# Substitutions in a minibinder against a WXG100 family protein

The target is a WXG100 family type VII secretion target from Planctomycetota.

Target sequence: MAIKLGPIQDAENRIKRDFTEFSRLWSEVRQDWLDDRCRQFEQQHLTTIGPSLSRVSAALQEFCDVIRRADEALKDDAGSPDRLE

Starting binder: SNYFREEEDEDGNRTVVARVYLGEDENGNPIIYELAGTLEDLVLTLRSAAYANGQVFSSELIYELDEKEAKADFDIFARAAREIYEALVAAAQ

All structures and effects on binding described here come from computation, not experiment.

## N29A/A92K

What follows from N29A in the binder's third strand and A92K near the end of its helix?

Result: Predicted affinity is essentially unchanged, and the starting design remains the current lead. Neither position makes steady contact with the target before or after, which may explain the indifference.

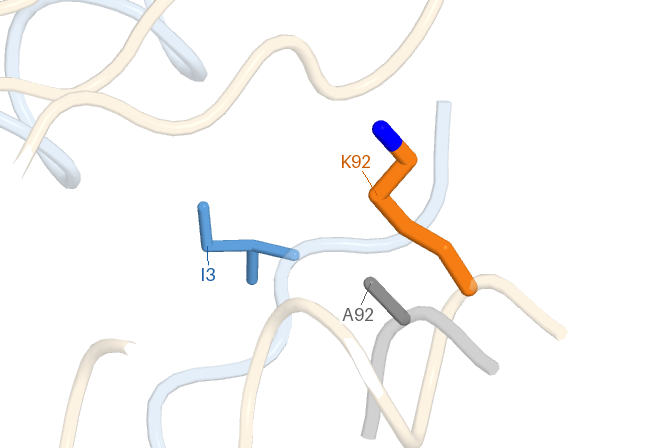
A92K near target I3, with the old side chain gray, the new one orange and target residues blue. Each close-up shows one of several predicted models, with close polar atoms joined by dashes; some don't hold up in repeat predictions, and the text doesn't count them.

## Y33S/A92L

How does the binder fare with Y33S in strand 3 and A92L in the helix?

Result: The pair is predicted to be tolerated but is not adopted. Binder Y33 packs against target F63 and I67, whereas the small serine reaches only F63. An aromatic ring appears dispensable here. Binder L92 finds no lasting partner.

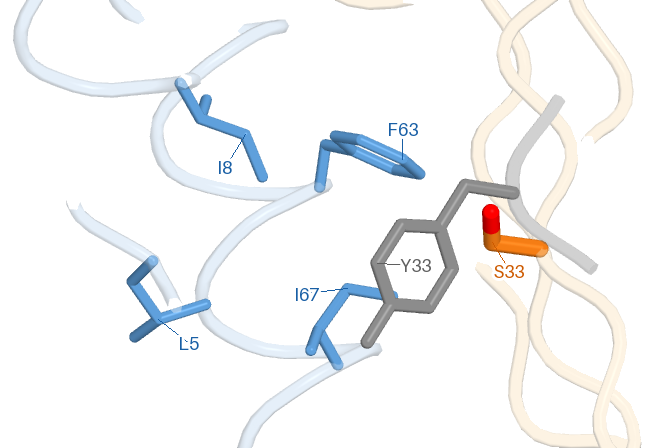
Y33S with target L5, I8, F63 and I67.

## L65P/F77M

What happens when the loop substitution L65P joins F77M in the helix?

Result: Predicted affinity is much lower, so the current lead stands. Binder P65 loses leucine's contact with target R55, and M77 keeps target V56 but gives up A59. Packing on target A58, E62 and V66 also thins. Proline may distort the loop, or flexible methionine may fill the ring's space poorly.

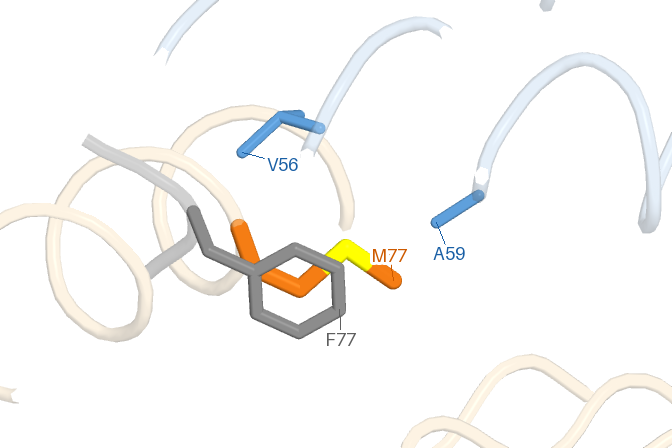
F77M with target V56 and A59.

## S48V/A49F

Do the larger side chains of S48V/A49F in strand 4 make a difference?

Result: Predicted affinity holds steady, and neither is kept. Binder V48 extends serine's contact with target F63 to E62 and V66, without evident benefit. Binder residue 49 only grazes target F63 and V66, even as phenylalanine.

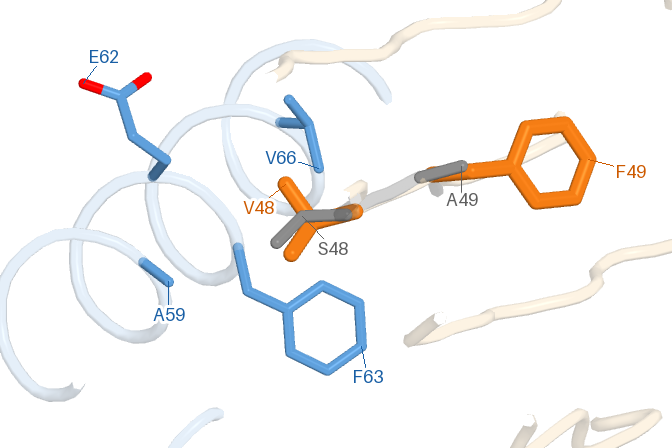
S48V/A49F with target A59, E62, F63 and V66.

## S48A/L61R

What about S48A in strand 4 together with L61R in strand 5?

Result: This variant is predicted to be tolerated, leaving the current lead in place. Binder A48 still touches target F63. Like leucine, binder R61 packs on target A58 and E62, and it adds a salt bridge to E62. That may offset the loss of target A59 from the contacts of binder residues 61 and 77.

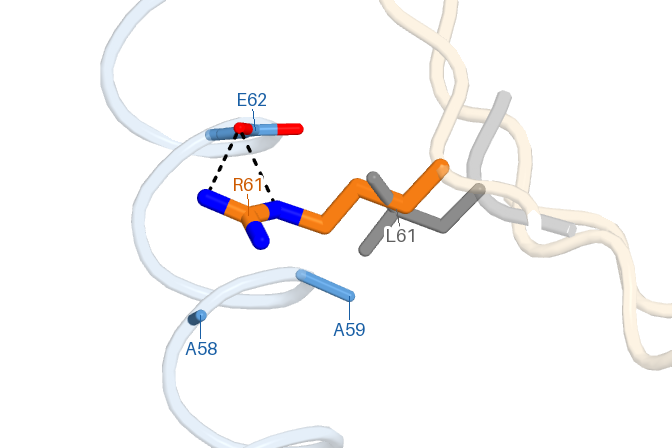
L61R with target A58, A59 and E62.

## I76H/F77W

How do the neighboring helix substitutions I76H/F77W affect the design?

Result: They are predicted to be damaging and are dropped. Binder I76 packs on the hydrophobic target residues L53 and V56; histidine instead meets I49 and hydrogen-bonds to S52. Binder W77 retains target V56 and A59 and reaches L60, which binder A80 no longer touches. Lost nonpolar packing or crowding by tryptophan could be responsible.

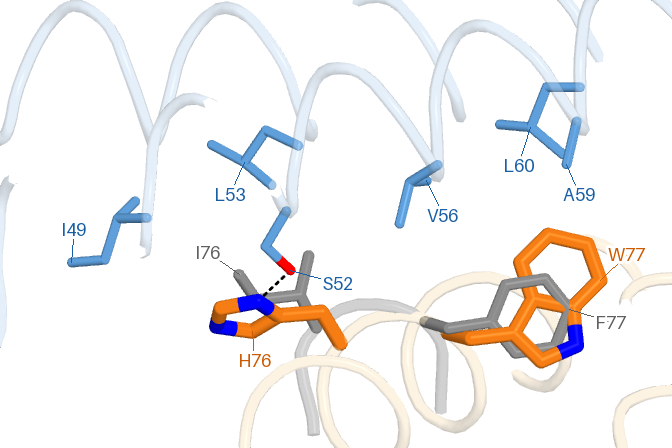
I76H/F77W with target I49, S52, L53, V56, A59 and L60.

## L22Y/Q55Y

What comes of placing tyrosines in strands 2 and 5 with L22Y/Q55Y?

Result: Predicted affinity is far lower, and the variant is discarded. Originally, binder L22 only brushes target M1, and binder Q55 only brushes target A73. The variant cannot be placed reliably on the target, so contacts do not reveal the cause.

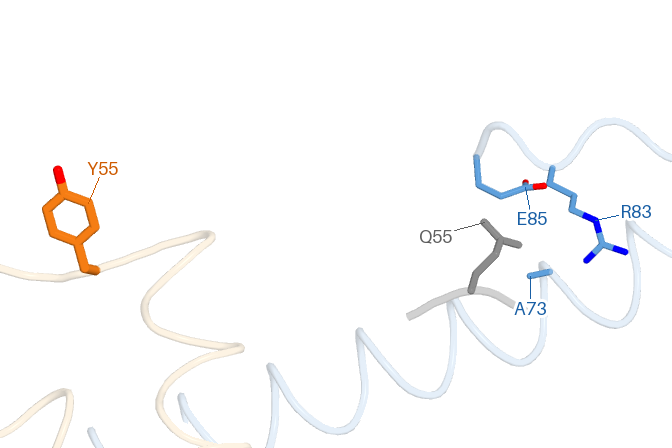
Q55Y, overlaid on the earlier design's pose, with target A73, R83 and E85.

## L65W/A92V

How does the binder respond to L65W in the loop and A92V near its C terminus?

Result: Predicted affinity is lower, so the current lead is retained. Binder W65 lies against target R55 as leucine does, but binder E69 loses its salt bridge to that arginine. Binder V92 comes just within reach of target I3. Since position 92 accepts lysine and leucine, the bulky tryptophan is the likelier cause.

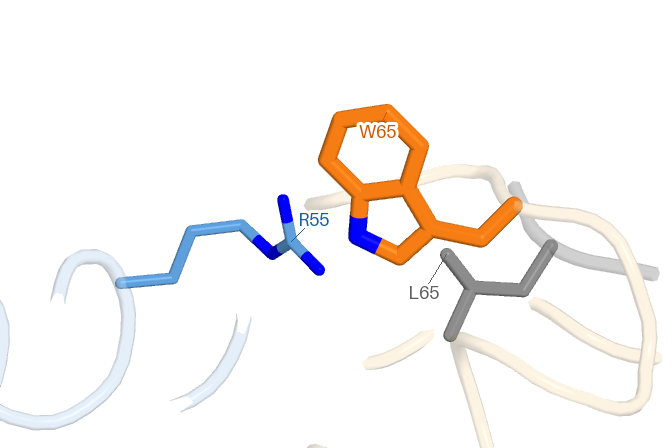
L65W with target R55.

## K68R/E69D

Does K68R/E69D, which preserves both charges early in the helix, change anything?

Result: There is no appreciable shift in predicted affinity, and the pair is set aside. Binder residue 68 trades packing on target Q44 for a hydrogen bond to the backbone of Q43. Binder D69, though shorter than glutamate, maintains the salt bridge to target R55.

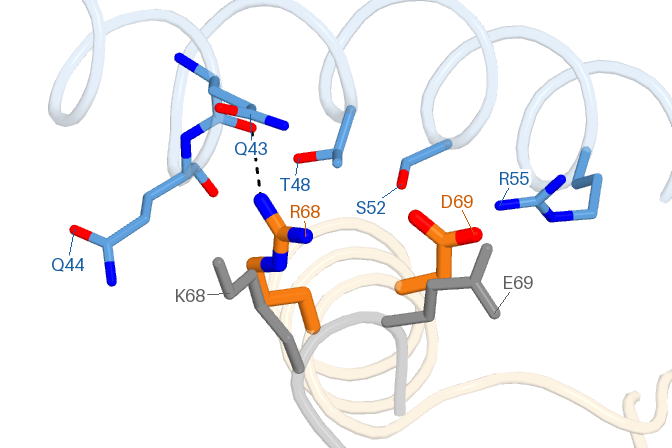
K68R/E69D with target Q43, Q44, T48, S52 and R55.

## L46I/A50G

What is the effect of L46I/A50G in strand 4?

Result: Both are predicted to be tolerated, though the current lead stays. Binder I46 preserves leucine's contact with target A59. Without alanine's methyl group, binder G50 only skims target V66. A new hydrogen bond from binder Y63 to the backbone of target R55 may help compensate.

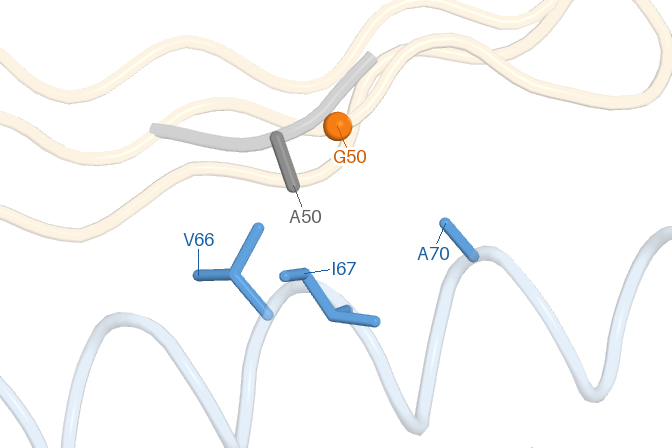
A50G with target V66, I67 and A70.

## D73T/L88F

What do D73T and L88F, well apart along the helix, do together?

Result: Predicted affinity is higher, and this variant becomes the current lead. Binder T73 keeps aspartate's interactions with target S52, while replacing the salt bridge to target R55 with a hydrogen bond and packing. Binder L88 has no stable partner, but F88 reaches target P7 and I8. Covering that nonpolar patch plausibly helps, although either substitution could drive the gain.

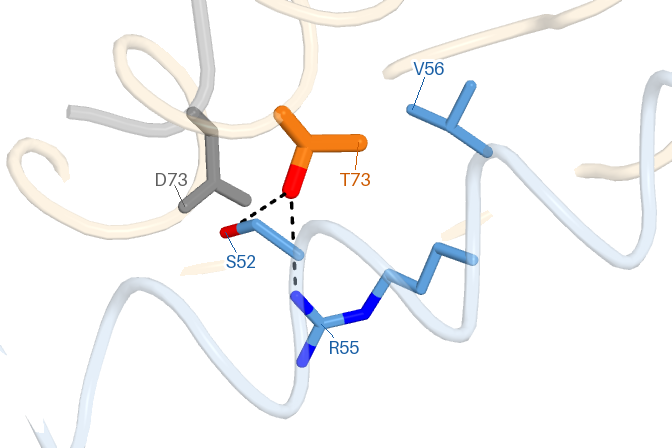
D73T with target S52, R55 and V56.

## L35E/R79K

With T73 and F88 in place, what follows from L35E in strand 3 and R79K in the helix?

Result: The combination is predicted to be severely damaging and is rejected. In the current lead, binder L35 packs on target F63, while binder R79 touches target I15 and forms a salt bridge with D18. No dependable complex emerges for the variant. Lysine preserves the charge, so burying glutamate beside a phenylalanine is the more probable problem.

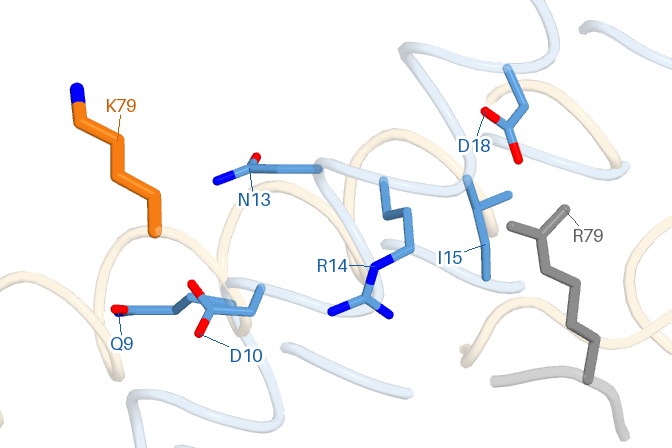
R79K, overlaid on the earlier design's pose, with target R14, I15 and D18 among nearby residues.

## D25N/Y33L

How does the design fare with D25N in strand 2 and Y33L in strand 3?

Result: The pair is predicted to be advantageous and joins T73 and F88 in the current lead. Binder L33 retains tyrosine's contacts with target F63 and I67 and adds I3, which binder L22 now packs against too. Binder N25 sheds a charge and mostly withdraws from target L74. A fuller hydrophobic cluster around I3 may explain the gain, but the substitutions are not tested separately.

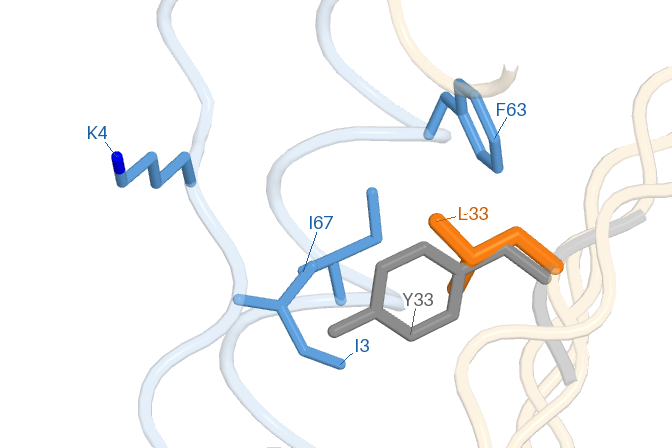
Y33L with target I3, K4, F63 and I67.

## S59D/F88V

What happens with S59D in strand 5 and F88V in the helix?

Result: Predicted affinity is sharply lower, and the current lead is unchanged. Binder S59 hydrogen-bonds to target E62, whereas aspartate puts a negative charge next to that glutamate. Binder V88 loses phenylalanine's contact with target I8 and scarcely reaches P7, which binder A87 also releases. Repulsion and lost packing may both contribute.

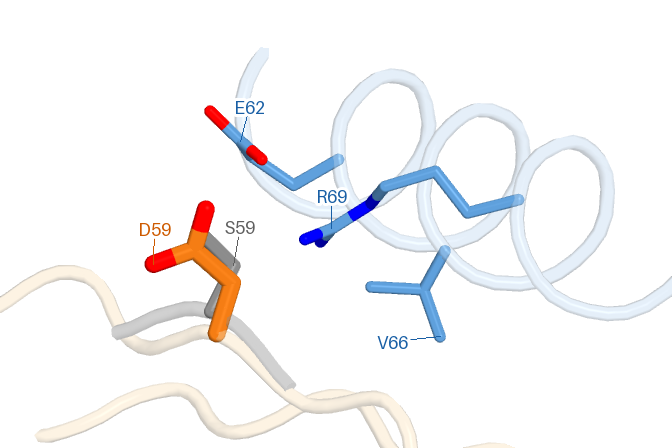
S59D with target E62, V66 and R69.

## A52Y/T73I

How does A52Y in strand 4 combine with T73I in the helix?

Result: This variant is predicted to be highly damaging and is not kept. Binder Y52 touches target A70 and L74 as alanine does, but binder I31 loses target L74, and binder N53 loses its hydrogen bond to the backbone of target A73. The ring may be wedging the surfaces apart. Binder I73 still packs on target S52 and R55 but cannot make threonine's hydrogen bonds, another possible cost.

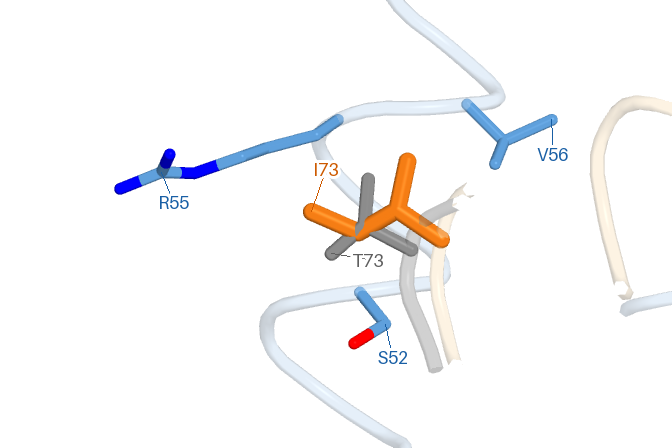
T73I with target S52, R55 and V56.

## A49V/E69K

What does A49V in strand 4 do alongside the helix charge reversal E69K?

Result: Predicted affinity is about the same, so the current lead carries on. Binder V49 remains marginal to the interface. Binder K69 keeps glutamate's contact with target T48 but loses the salt bridge to target R55. That bridge seems dispensable, making its loss an unconvincing explanation for the L65W/A92V outcome.

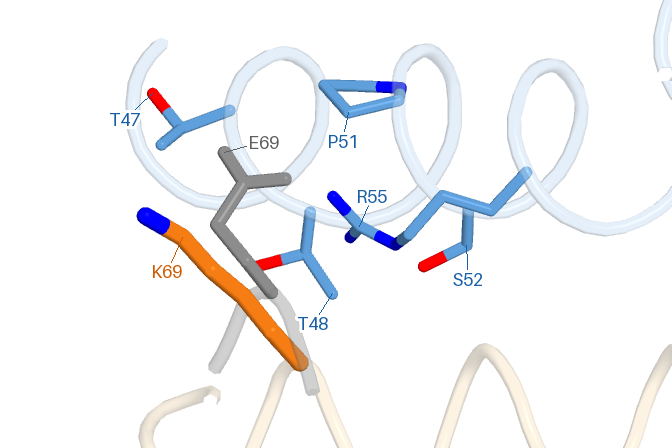
E69K with target T48 and R55 among nearby residues.

## L22Y/S58E

How does L22Y in strand 2 behave when paired with S58E in strand 5?

Result: The pair is predicted to be tolerated but does not displace the current lead. Binder Y22 keeps leucine's packing on target I3 and adds hydrogen bonds to the backbone of A2 and K4. Binder residue 58 stays peripheral, near target V66. This points to Q55Y as the trouble in L22Y/Q55Y, although the surrounding binder sequence has since changed.

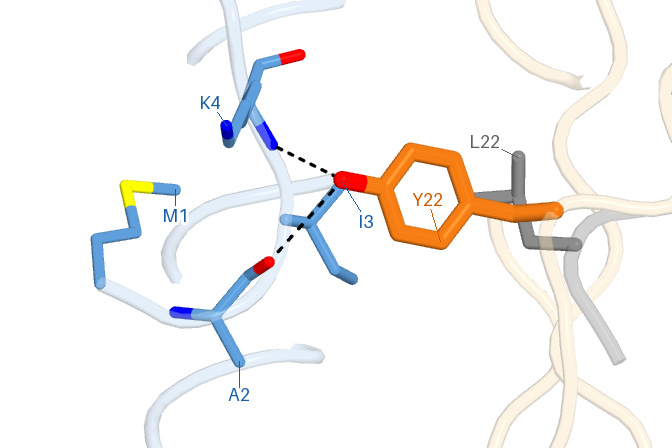
L22Y with target M1, A2, I3 and K4.

## S58D/A72T

Does S58D in strand 5, with A72T in the helix, alter the picture?

Result: Predicted affinity stays level, and neither is carried forward. Like serine, binder D58 makes only glancing contact with target V66 and R69. Binder T72 packs on target I49 and S52, where alanine has little reach, yet brings no evident advantage.

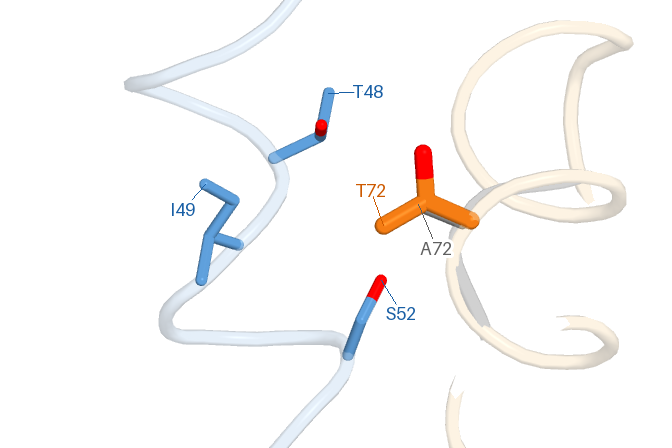
A72T with target T48, I49 and S52.

## A72Q/T73F

What comes of the adjacent helix substitutions A72Q/T73F?

Result: Predicted affinity is comparable, and the current lead remains. Binder F73 gives up threonine's hydrogen bonds and packs on target R55 and V56. The longer binder Q72 hydrogen-bonds to target T48 and S52 and to the backbone of H45 and I49, perhaps compensating. A polar residue at binder position 73 is therefore not always needed.

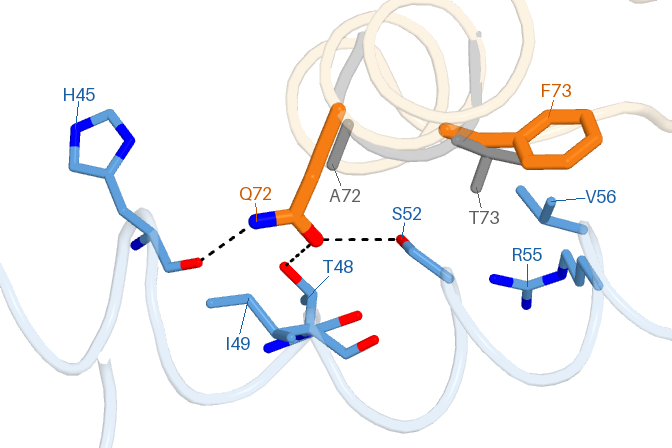
A72Q/T73F with target H45, T48, I49, S52, R55 and V56.

## What this target wants from a binder

The best design carries D25N/Y33L/D73T/L88F, and its predicted affinity is much higher than that of the starting binder.

Final binder: SNYFREEEDEDGNRTVVARVYLGENENGNPIILELAGTLEDLVLTLRSAAYANGQVFSSELIYELDEKEAKATFDIFARAAREIYEAFVAAAQ

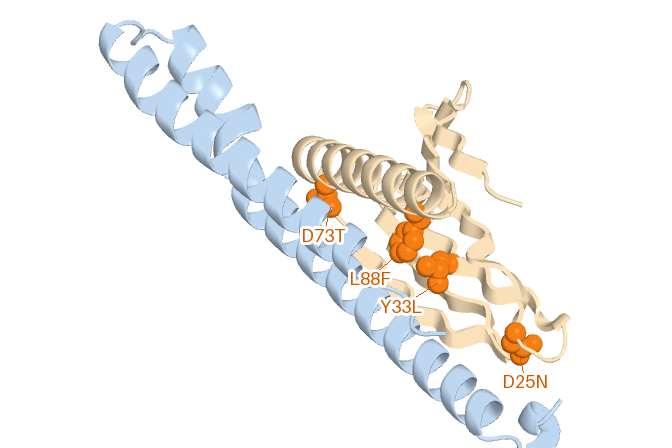
The final complex, with the target pale blue, the binder pale orange and side chains that differ from the start as orange spheres.

The predictions favor broad nonpolar coverage of the target's helices. From the binder's sheet, L33 and L35 cover target F63, with L33 also reaching I3 and I67, while small A52 fits against target A70 and L74. From the binder's helix, I76 and F77 cover target V56 and its neighbors, and aromatic F88 covers target P7 and I8.

Among polar contacts, the models support binder S59 beside target E62, a hydrogen-bonding side chain at binder position 72 or 73 near target S52, and retaining binder R79 opposite target D18. Binder positions 48, 49, 58, 69 and 92 accept varied side chains.

The predictions argue against acids at binder positions 35 and 59, tyrosine at 52 or 55, proline or tryptophan at 65, replacing I76 or F77 with the residues tried, and valine at 88. Because every variant pairs its substitutions, these single-position preferences remain inferences.